Student: Which proteins are we looking at?

The target, a PRD domain-containing protein from Lentibacillus sp. JNUCC-1: MNMEDYRKRLDILIEQSVITKTAYDVAFSAFDELTKILGKSDITQAEMLFTHLPMALTRTNSGEEVEKPNDAIMEEVRASEHFDTAQAQVDFVERKWGKDSLMANDNIYICITQR

The starting design, an 88-residue minibinder: QYEYYPLGPLPAPPGPLFPPHDNDLDGRPLPTDVEPPREVREEEARRGYRYVATAVAPAPLDPRPYVVFFRFENERGEVYEWMAVVRR

Folding the sequences together gives this model.
């Protein structure tokens, strides 16, 4: 998935009132940042993370609770060779969001560290 | 009849990051009668994937649109999903 492919998904989500403009902008910026971190214009298997991310951010605004990953999954995340990349993305999203993004953070950790 | 807005494939989902909701925000069951279009079923069948379930969640902002996940499985039990937004 490249930036153009991703924008088409985000446009559907915002046009259908699934996500906020702020979530759209943060998610688009997060994709762009990951392309820079990885040095690639097309990120393979990005669809899961970047389709869910703007929805998770939007749910954070609504105060909706989201089920936490189990401890075994989080152990694998922390042991992954991709953990530093996941952490950089979490840090980026938190800076751009400007507030607590905890519900989205687990999604970033798991999707970037995929097994 | 539903308006259908395909987002496209979600390759091999990891564990339950954002499990689909079985119920709306009021605790009522979400509709599960939405099936993937024939074209999607035929494309996945060529890849050895069979449609097995639809999971539905309310959209975060508005109860009118639904977020749907069409789950496909192959003979090895591997999962492949397609996502869409549907609106009544």
């Amino acid at each position: 998935m490249n930036m153009e492919d991703y924008r088409k998904r985000l446009d559907i989500l915002i046009e259908q009132s699934v996500i906020t403009k702020t979530a759209y902008d943060v998610a688009f910026s997060a994709f762009d940042e990951l392309t820079k971190i990885l040095g690639k214009s097309d990120i393979t298997q990005a669809e899961m993370l970047f389709t869910h991310l703007p929805m998770a951010l939007t749910r954070t605004n609504s105060g909706e609770e989201v089920e936490k990953p189990n401890d075994a999954i989080m152990e694998e995340v922390r042991a992954s060779e991709h953990f530093d990349t996941a952490q950089a993305q979490v840090d980026f999203v938190e800076r751009k969001w400007g507030k607590d993004s905890l519900m989205a953070n687990d999604n970033i950790y798991i999707c970037i560290t995929q097994r | 009849q539903y308006e259908y807005y395909p987002l496209g494939p979600l390759p091999a989902p990891p564990g339950p990051l954002f499990p689909p909701h079985d119920n709306d925000l009021d605790g009522r069951p979400l509709p599960t009668d939405v099936e993937p279009p024939r074209e999607v079923r035929e494309e996945e069948a060529r890849r050895g994937y069979r449609y097995v379930a639809t999971a539905v969640a309310p959209a975060p902002l508005d109860p009118r649109p639904y977020v749907v996940f069409f789950r496909f499985e192959n003979e090895r039990g591997e999962v492949y999903e397609w996502m869409a937004v549907v609106r009544r």

How do they fit together?

Tutor: The binder's first strand lies along target R9, I12, L13 and Q16. Binder L17 and F18, in the following loop, reach target I110 and H52. Another binder loop, A59 to L61, covers target V18 and its neighbors, while binder R87 hydrogen-bonds to target Q16. All structures and binding effects here are computed, not observed.

Student: Does mutating the binder from L to Q at position 7, L to W at 10 and L to A at 17 compromise binding?

Tutor: Yes, severely, the predictions say. L7 lay against target R9, I12 and L13, L10 against E47, M48 and T51, and L17 against I110. Losing three greasy leucines may be too much, but there is no reliable pose to examine.

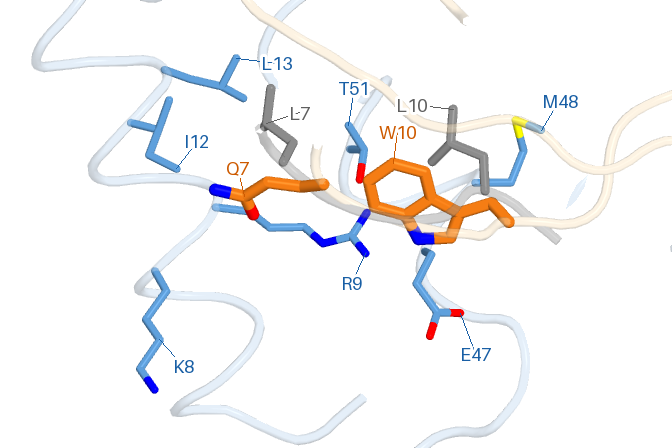
L to Q at 7 and L to W at 10, overlaid on the earlier pose near target R9, I12 and M48, with old side chains gray, new ones orange and target residues blue. Dashes in these pictures mark polar contacts in a single prediction; some don't hold up in repeat predictions, and the text doesn't count them.

Student: True or false: Y to R at position 5 with H to R at 21 would boost affinity.

Tutor: False; predicted affinity falls. Y5 rested on target Q16, whereas neither arginine finds a steady partner. The binder shifts, and its first strand loses backbone hydrogen bonds to target R9.

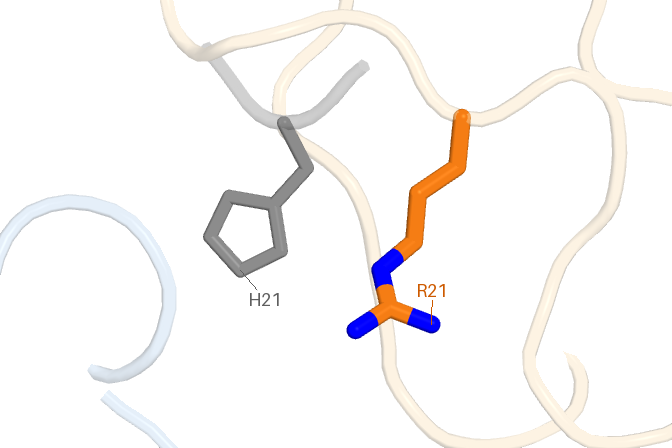
H to R at 21, with no target residue close enough to draw.

Student: Would you expect L to Y at position 7, L to M at 17 and L to K at 25 to loosen the hold?

Tutor: Yes, the modelled hold loosens greatly, leaving no dependable pose. L25 only grazed target E64, so I suspect the better-packed leucines matter more; tyrosine may be too bulky at 7.

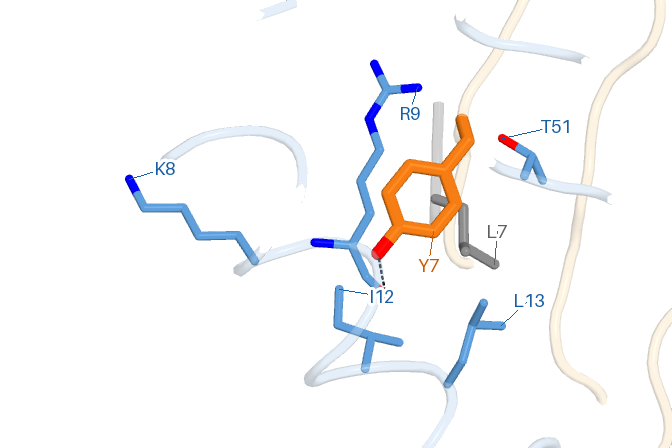
L to Y at 7 beside target R9, I12 and L13.

Student: Does P to D at position 16 with L to D at 17 retain, exceed or fall short of the running best's binding?

Tutor: It is predicted to fall short. The binder docks differently: D17 trades leucine's contact with target I110 for a salt bridge to K40 and hydrogen bonds to T44. A charge probably suits the original greasy spot poorly.

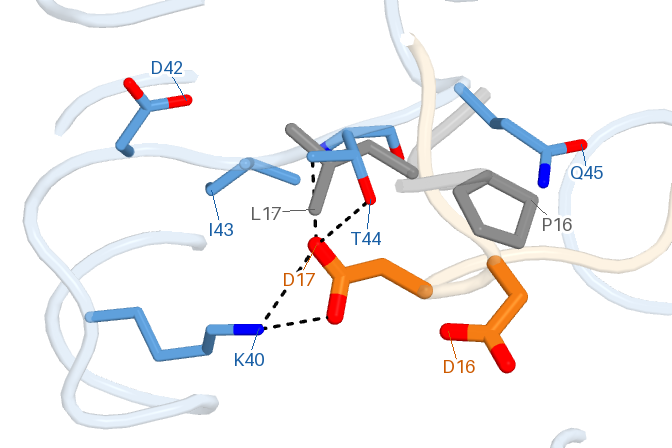
P to D at 16 and L to D at 17 near target K40, T44 and Q45.

Student: Do L to D at position 10 and R to K at 87 compromise binding?

Tutor: Yes, in the model. D10 keeps only target M48, perhaps repelled by E47. Lysine, lacking arginine's forked tip, loses both hydrogen bonds to target Q16.

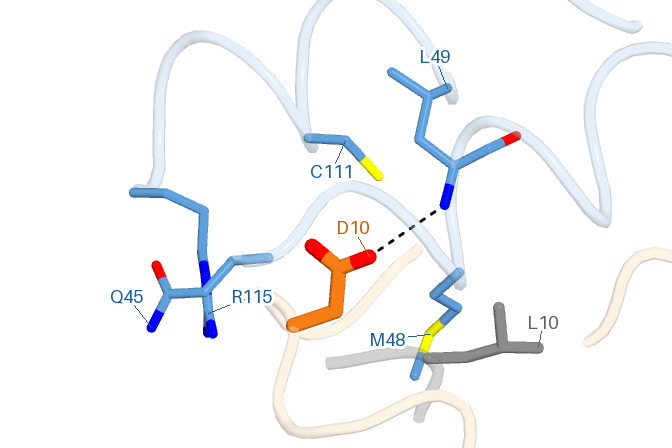
L to D at 10 near target Q45 and M48.

Student: True or false: P to I at position 20, N to K at 23 and A to E at 57 would boost affinity.

Tutor: True, computed affinity rises, making this the running best. All three positions had little or no contact. In a shifted pose, I20 and E57 meet target H52, with E57 accepting a hydrogen bond, while K23 brushes R59. Engaging the histidine plausibly offsets the lost backbone bonds to target R9.

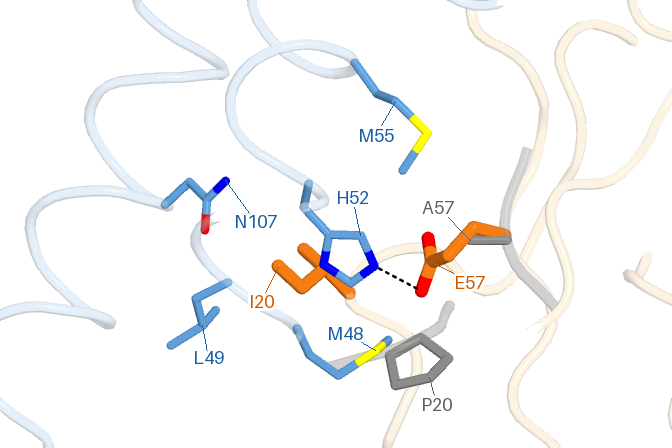
P to I at 20 and A to E at 57 around target H52 and M55.

Student: Would you expect L to N at position 10, H to R at 21 and E to Y at 44 to loosen the hold?

Tutor: No, the predicted hold tightens, so all three carry forward. N10 touches target E47 as leucine did, position 21 loses target M103, and Y44 makes no steady contact. The gain may come from another shift, which restores binder L7 against target R9, I12 and L13.

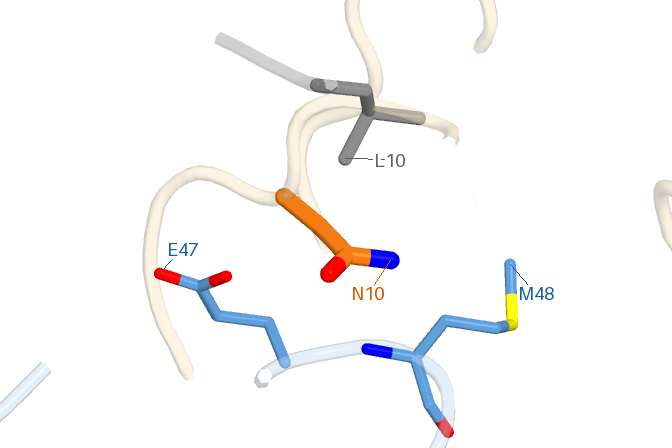
L to N at 10 beside target E47 and M48.

Student: How does L to I at position 17 with A to D at 59 compare with the running best?

Tutor: It falls far short in the predictions. Position 17, now without a steady partner, gains only glancing contacts. D59 puts a charge against the target's greasy V18, which may explain why binder P60 slips off V18 and M55.

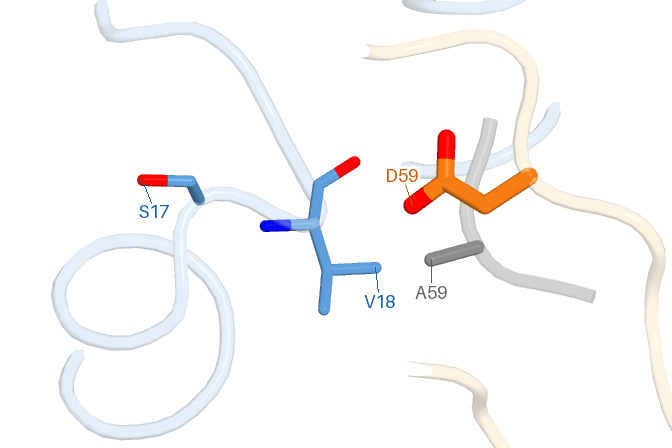
A to D at 59 beside target S17 and V18.

Student: Do P to D at position 58 and L to H at 61 compromise binding?

Tutor: Yes, heavily, by prediction. D58 adds a salt bridge to target R59, but H61 abandons leucine's whole seat on target S17 through T20 and T58. Binder P60 loses packing too, and the new charge pairing apparently cannot compensate.

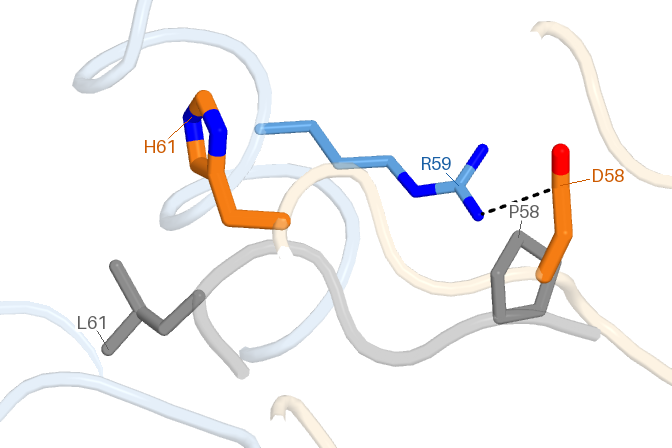
P to D at 58 and L to H at 61, with target R59.

Student: True or false: Y to E at position 5 with L to Y at 17 would boost affinity.

Tutor: False; modelled affinity drops. E5 still touches target Q16 and adds I12, while the previously idle position 17 reaches target I73, I110 and Q114 and hydrogen-bonds to E76. Binder L7 loses packing on target R9, but the contacts don't clearly explain the decline.

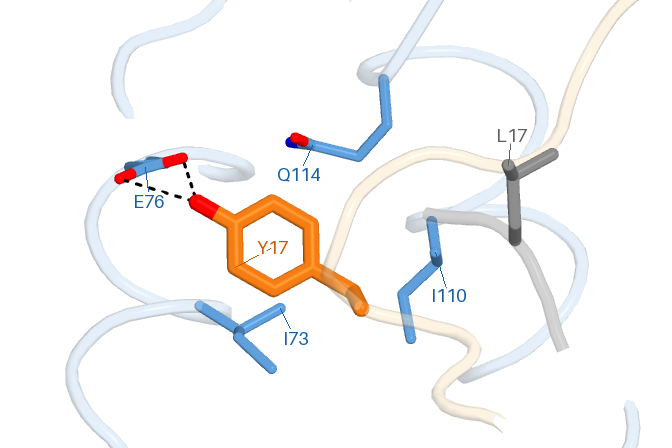
L to Y at 17 among target I73, E76, I110 and Q114.

Student: Would you expect L to G at position 7 and P to K at 13 to loosen the hold?

Tutor: Yes, the computed hold is much weaker. Glycine keeps the backbone bond to target R9 but has no side chain to cover I12 and L13. P13 only skimmed the target, so leucine's lost packing is the likelier cause.

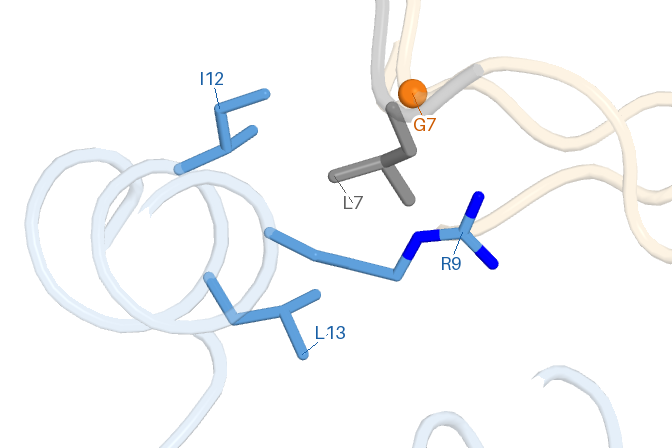
L to G at 7 facing target R9, I12 and L13.

Student: Where do Y to I at position 5 and P to Y at 60 leave us against the running best?

Tutor: Predicted binding falls far short. I5 keeps target Q16. Proline nestled among target V18, M55, T58 and R59, whereas tyrosine reaches only R59 and S62 as the binder shifts. The hollow probably needs something compact.

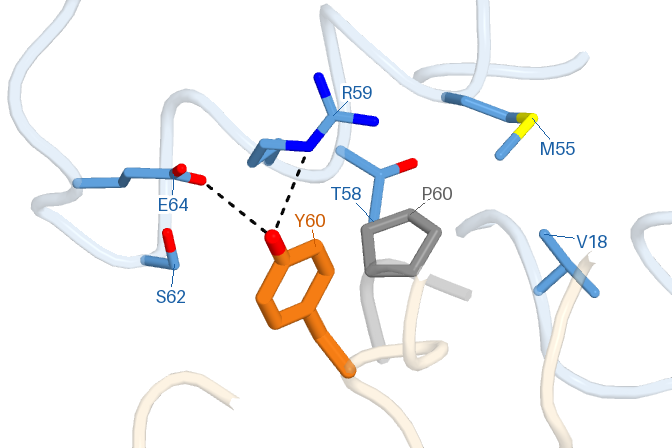
P to Y at 60 near target V18, M55, R59 and S62.

Student: Do P to K at position 13 and F to L at 18 compromise binding?

Tutor: No, this mutant is a predicted improvement and becomes the running best. K13 has no steady partner. L18 gives up target M48, keeps H52 and gains a backbone hydrogen bond with E67. The loop seems to resettle, with binder L17 now against target E67 through P69, N107 and I110. Lysine's tolerance here also strengthens the earlier suspicion about glycine at 7.

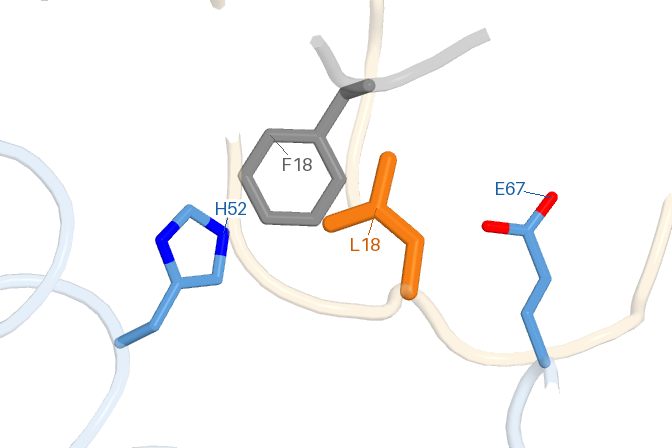
F to L at 18 with target H52 and E67.

Student: True or false: P to R at position 11, R to K at 21 and A to V at 59 would boost affinity.

Tutor: False; expected affinity drops sharply. R11 loses proline's packing on target E47, and K21 loses the salt bridge R21 now makes with target E64. V59 still touches target V18. The pose shifts, and any of the three could be responsible.

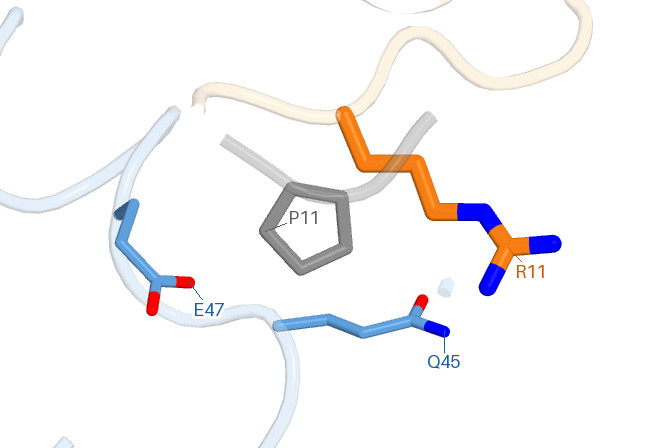
P to R at 11 near target Q45 and E47.

Student: Would you expect L to Y at position 17 and R to L at 87 to loosen the hold?

Tutor: Yes, greatly, in the model. Y17 leaves leucine's site around target P69 and I110, touching only M48. L87 cannot make arginine's hydrogen bonds to target Q16. Two likely anchors go together.

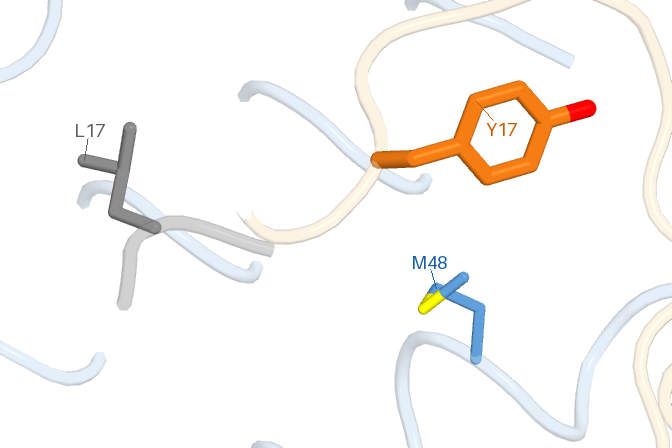
L to Y at 17 beside target M48.

Student: Does L to F at position 18 with I to P at 20 retain, exceed or fall short of the running best?

Tutor: It exceeds it in predicted binding, so we keep both, though they restore starting residues. P20 gives up isoleucine's contacts with target E65 through E67. But F18 takes the site L17 held, packing on target E67 through P69, D106 and I110, while L17 moves to target H52, M55 and A56. Filling both hydrophobic spots probably helps.

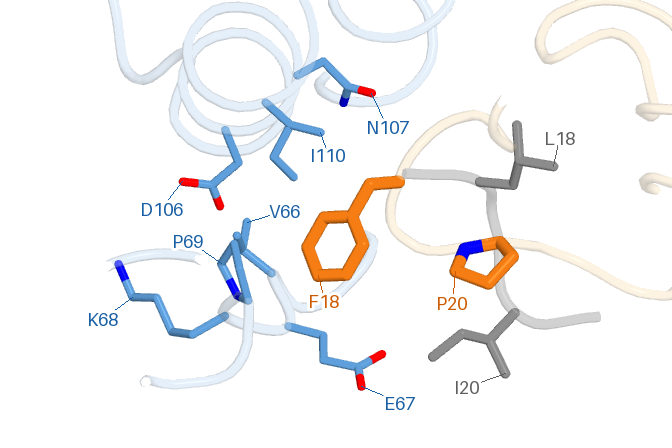
L to F at 18 and I to P at 20 near target E67, P69, N107 and I110.

Student: Do R to Y at position 21 and E to Y at 57 compromise binding?

Tutor: Yes, the predictions say so. The tyrosines still touch target R59 and H52 respectively, but the salt bridge to E64 and the hydrogen bond to H52 vanish. Binder L17 also leaves its patch. Rings seem poor substitutes for these polar pairings.

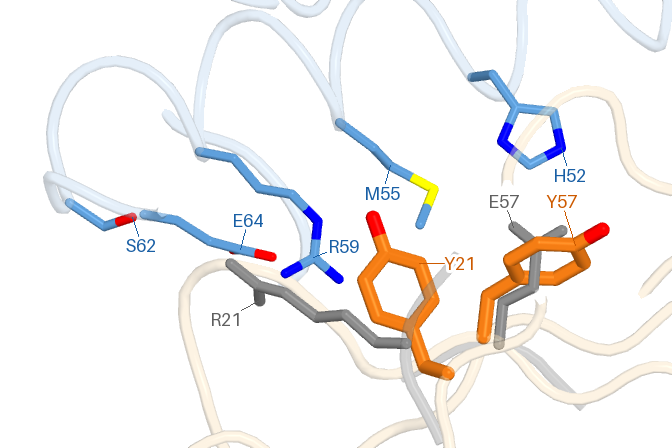
R to Y at 21 and E to Y at 57 near target H52, R59 and E64.

Student: Which design comes out best overall?

Tutor: The one that restores F18 and P20, with a confidently modelled interface and far better predicted binding than the start. It carries N10, K13, R21, K23, Y44 and E57.

Its sequence: QYEYYPLGPNPAKPGPLFPPRDKDLDGRPLPTDVEPPREVREEYARRGYRYVATAVEPAPLDPRPYVVFFRFENERGEVYEWMAVVRR

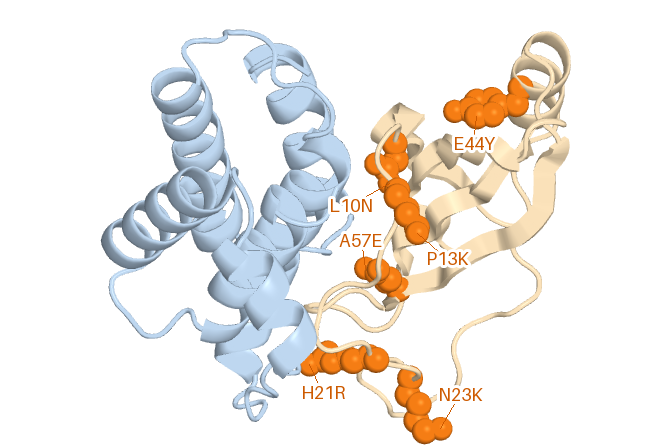
The final complex, with the target pale blue, the binder pale orange and side chains that differ from the start as orange spheres.

Student: So what does this target want from a binder?

Tutor: Every mutant combines mutations, so individual roles are inferences. The predictions favor leucine at binder position 7 against target I12 and L13, and a compact, nonpolar A59, P60 and L61 around target V18 and T58. They favor hydrophobic L17 and F18, one by target H52 and M55, the other by P69 and I110. The preferred polar partners are binder E57 for target H52, R21 for E64 and R87 for Q16.

They argue against replacing L7, putting acid at 17 or 59, a large ring at 60 or histidine at 61, and giving up established packing for a new salt bridge.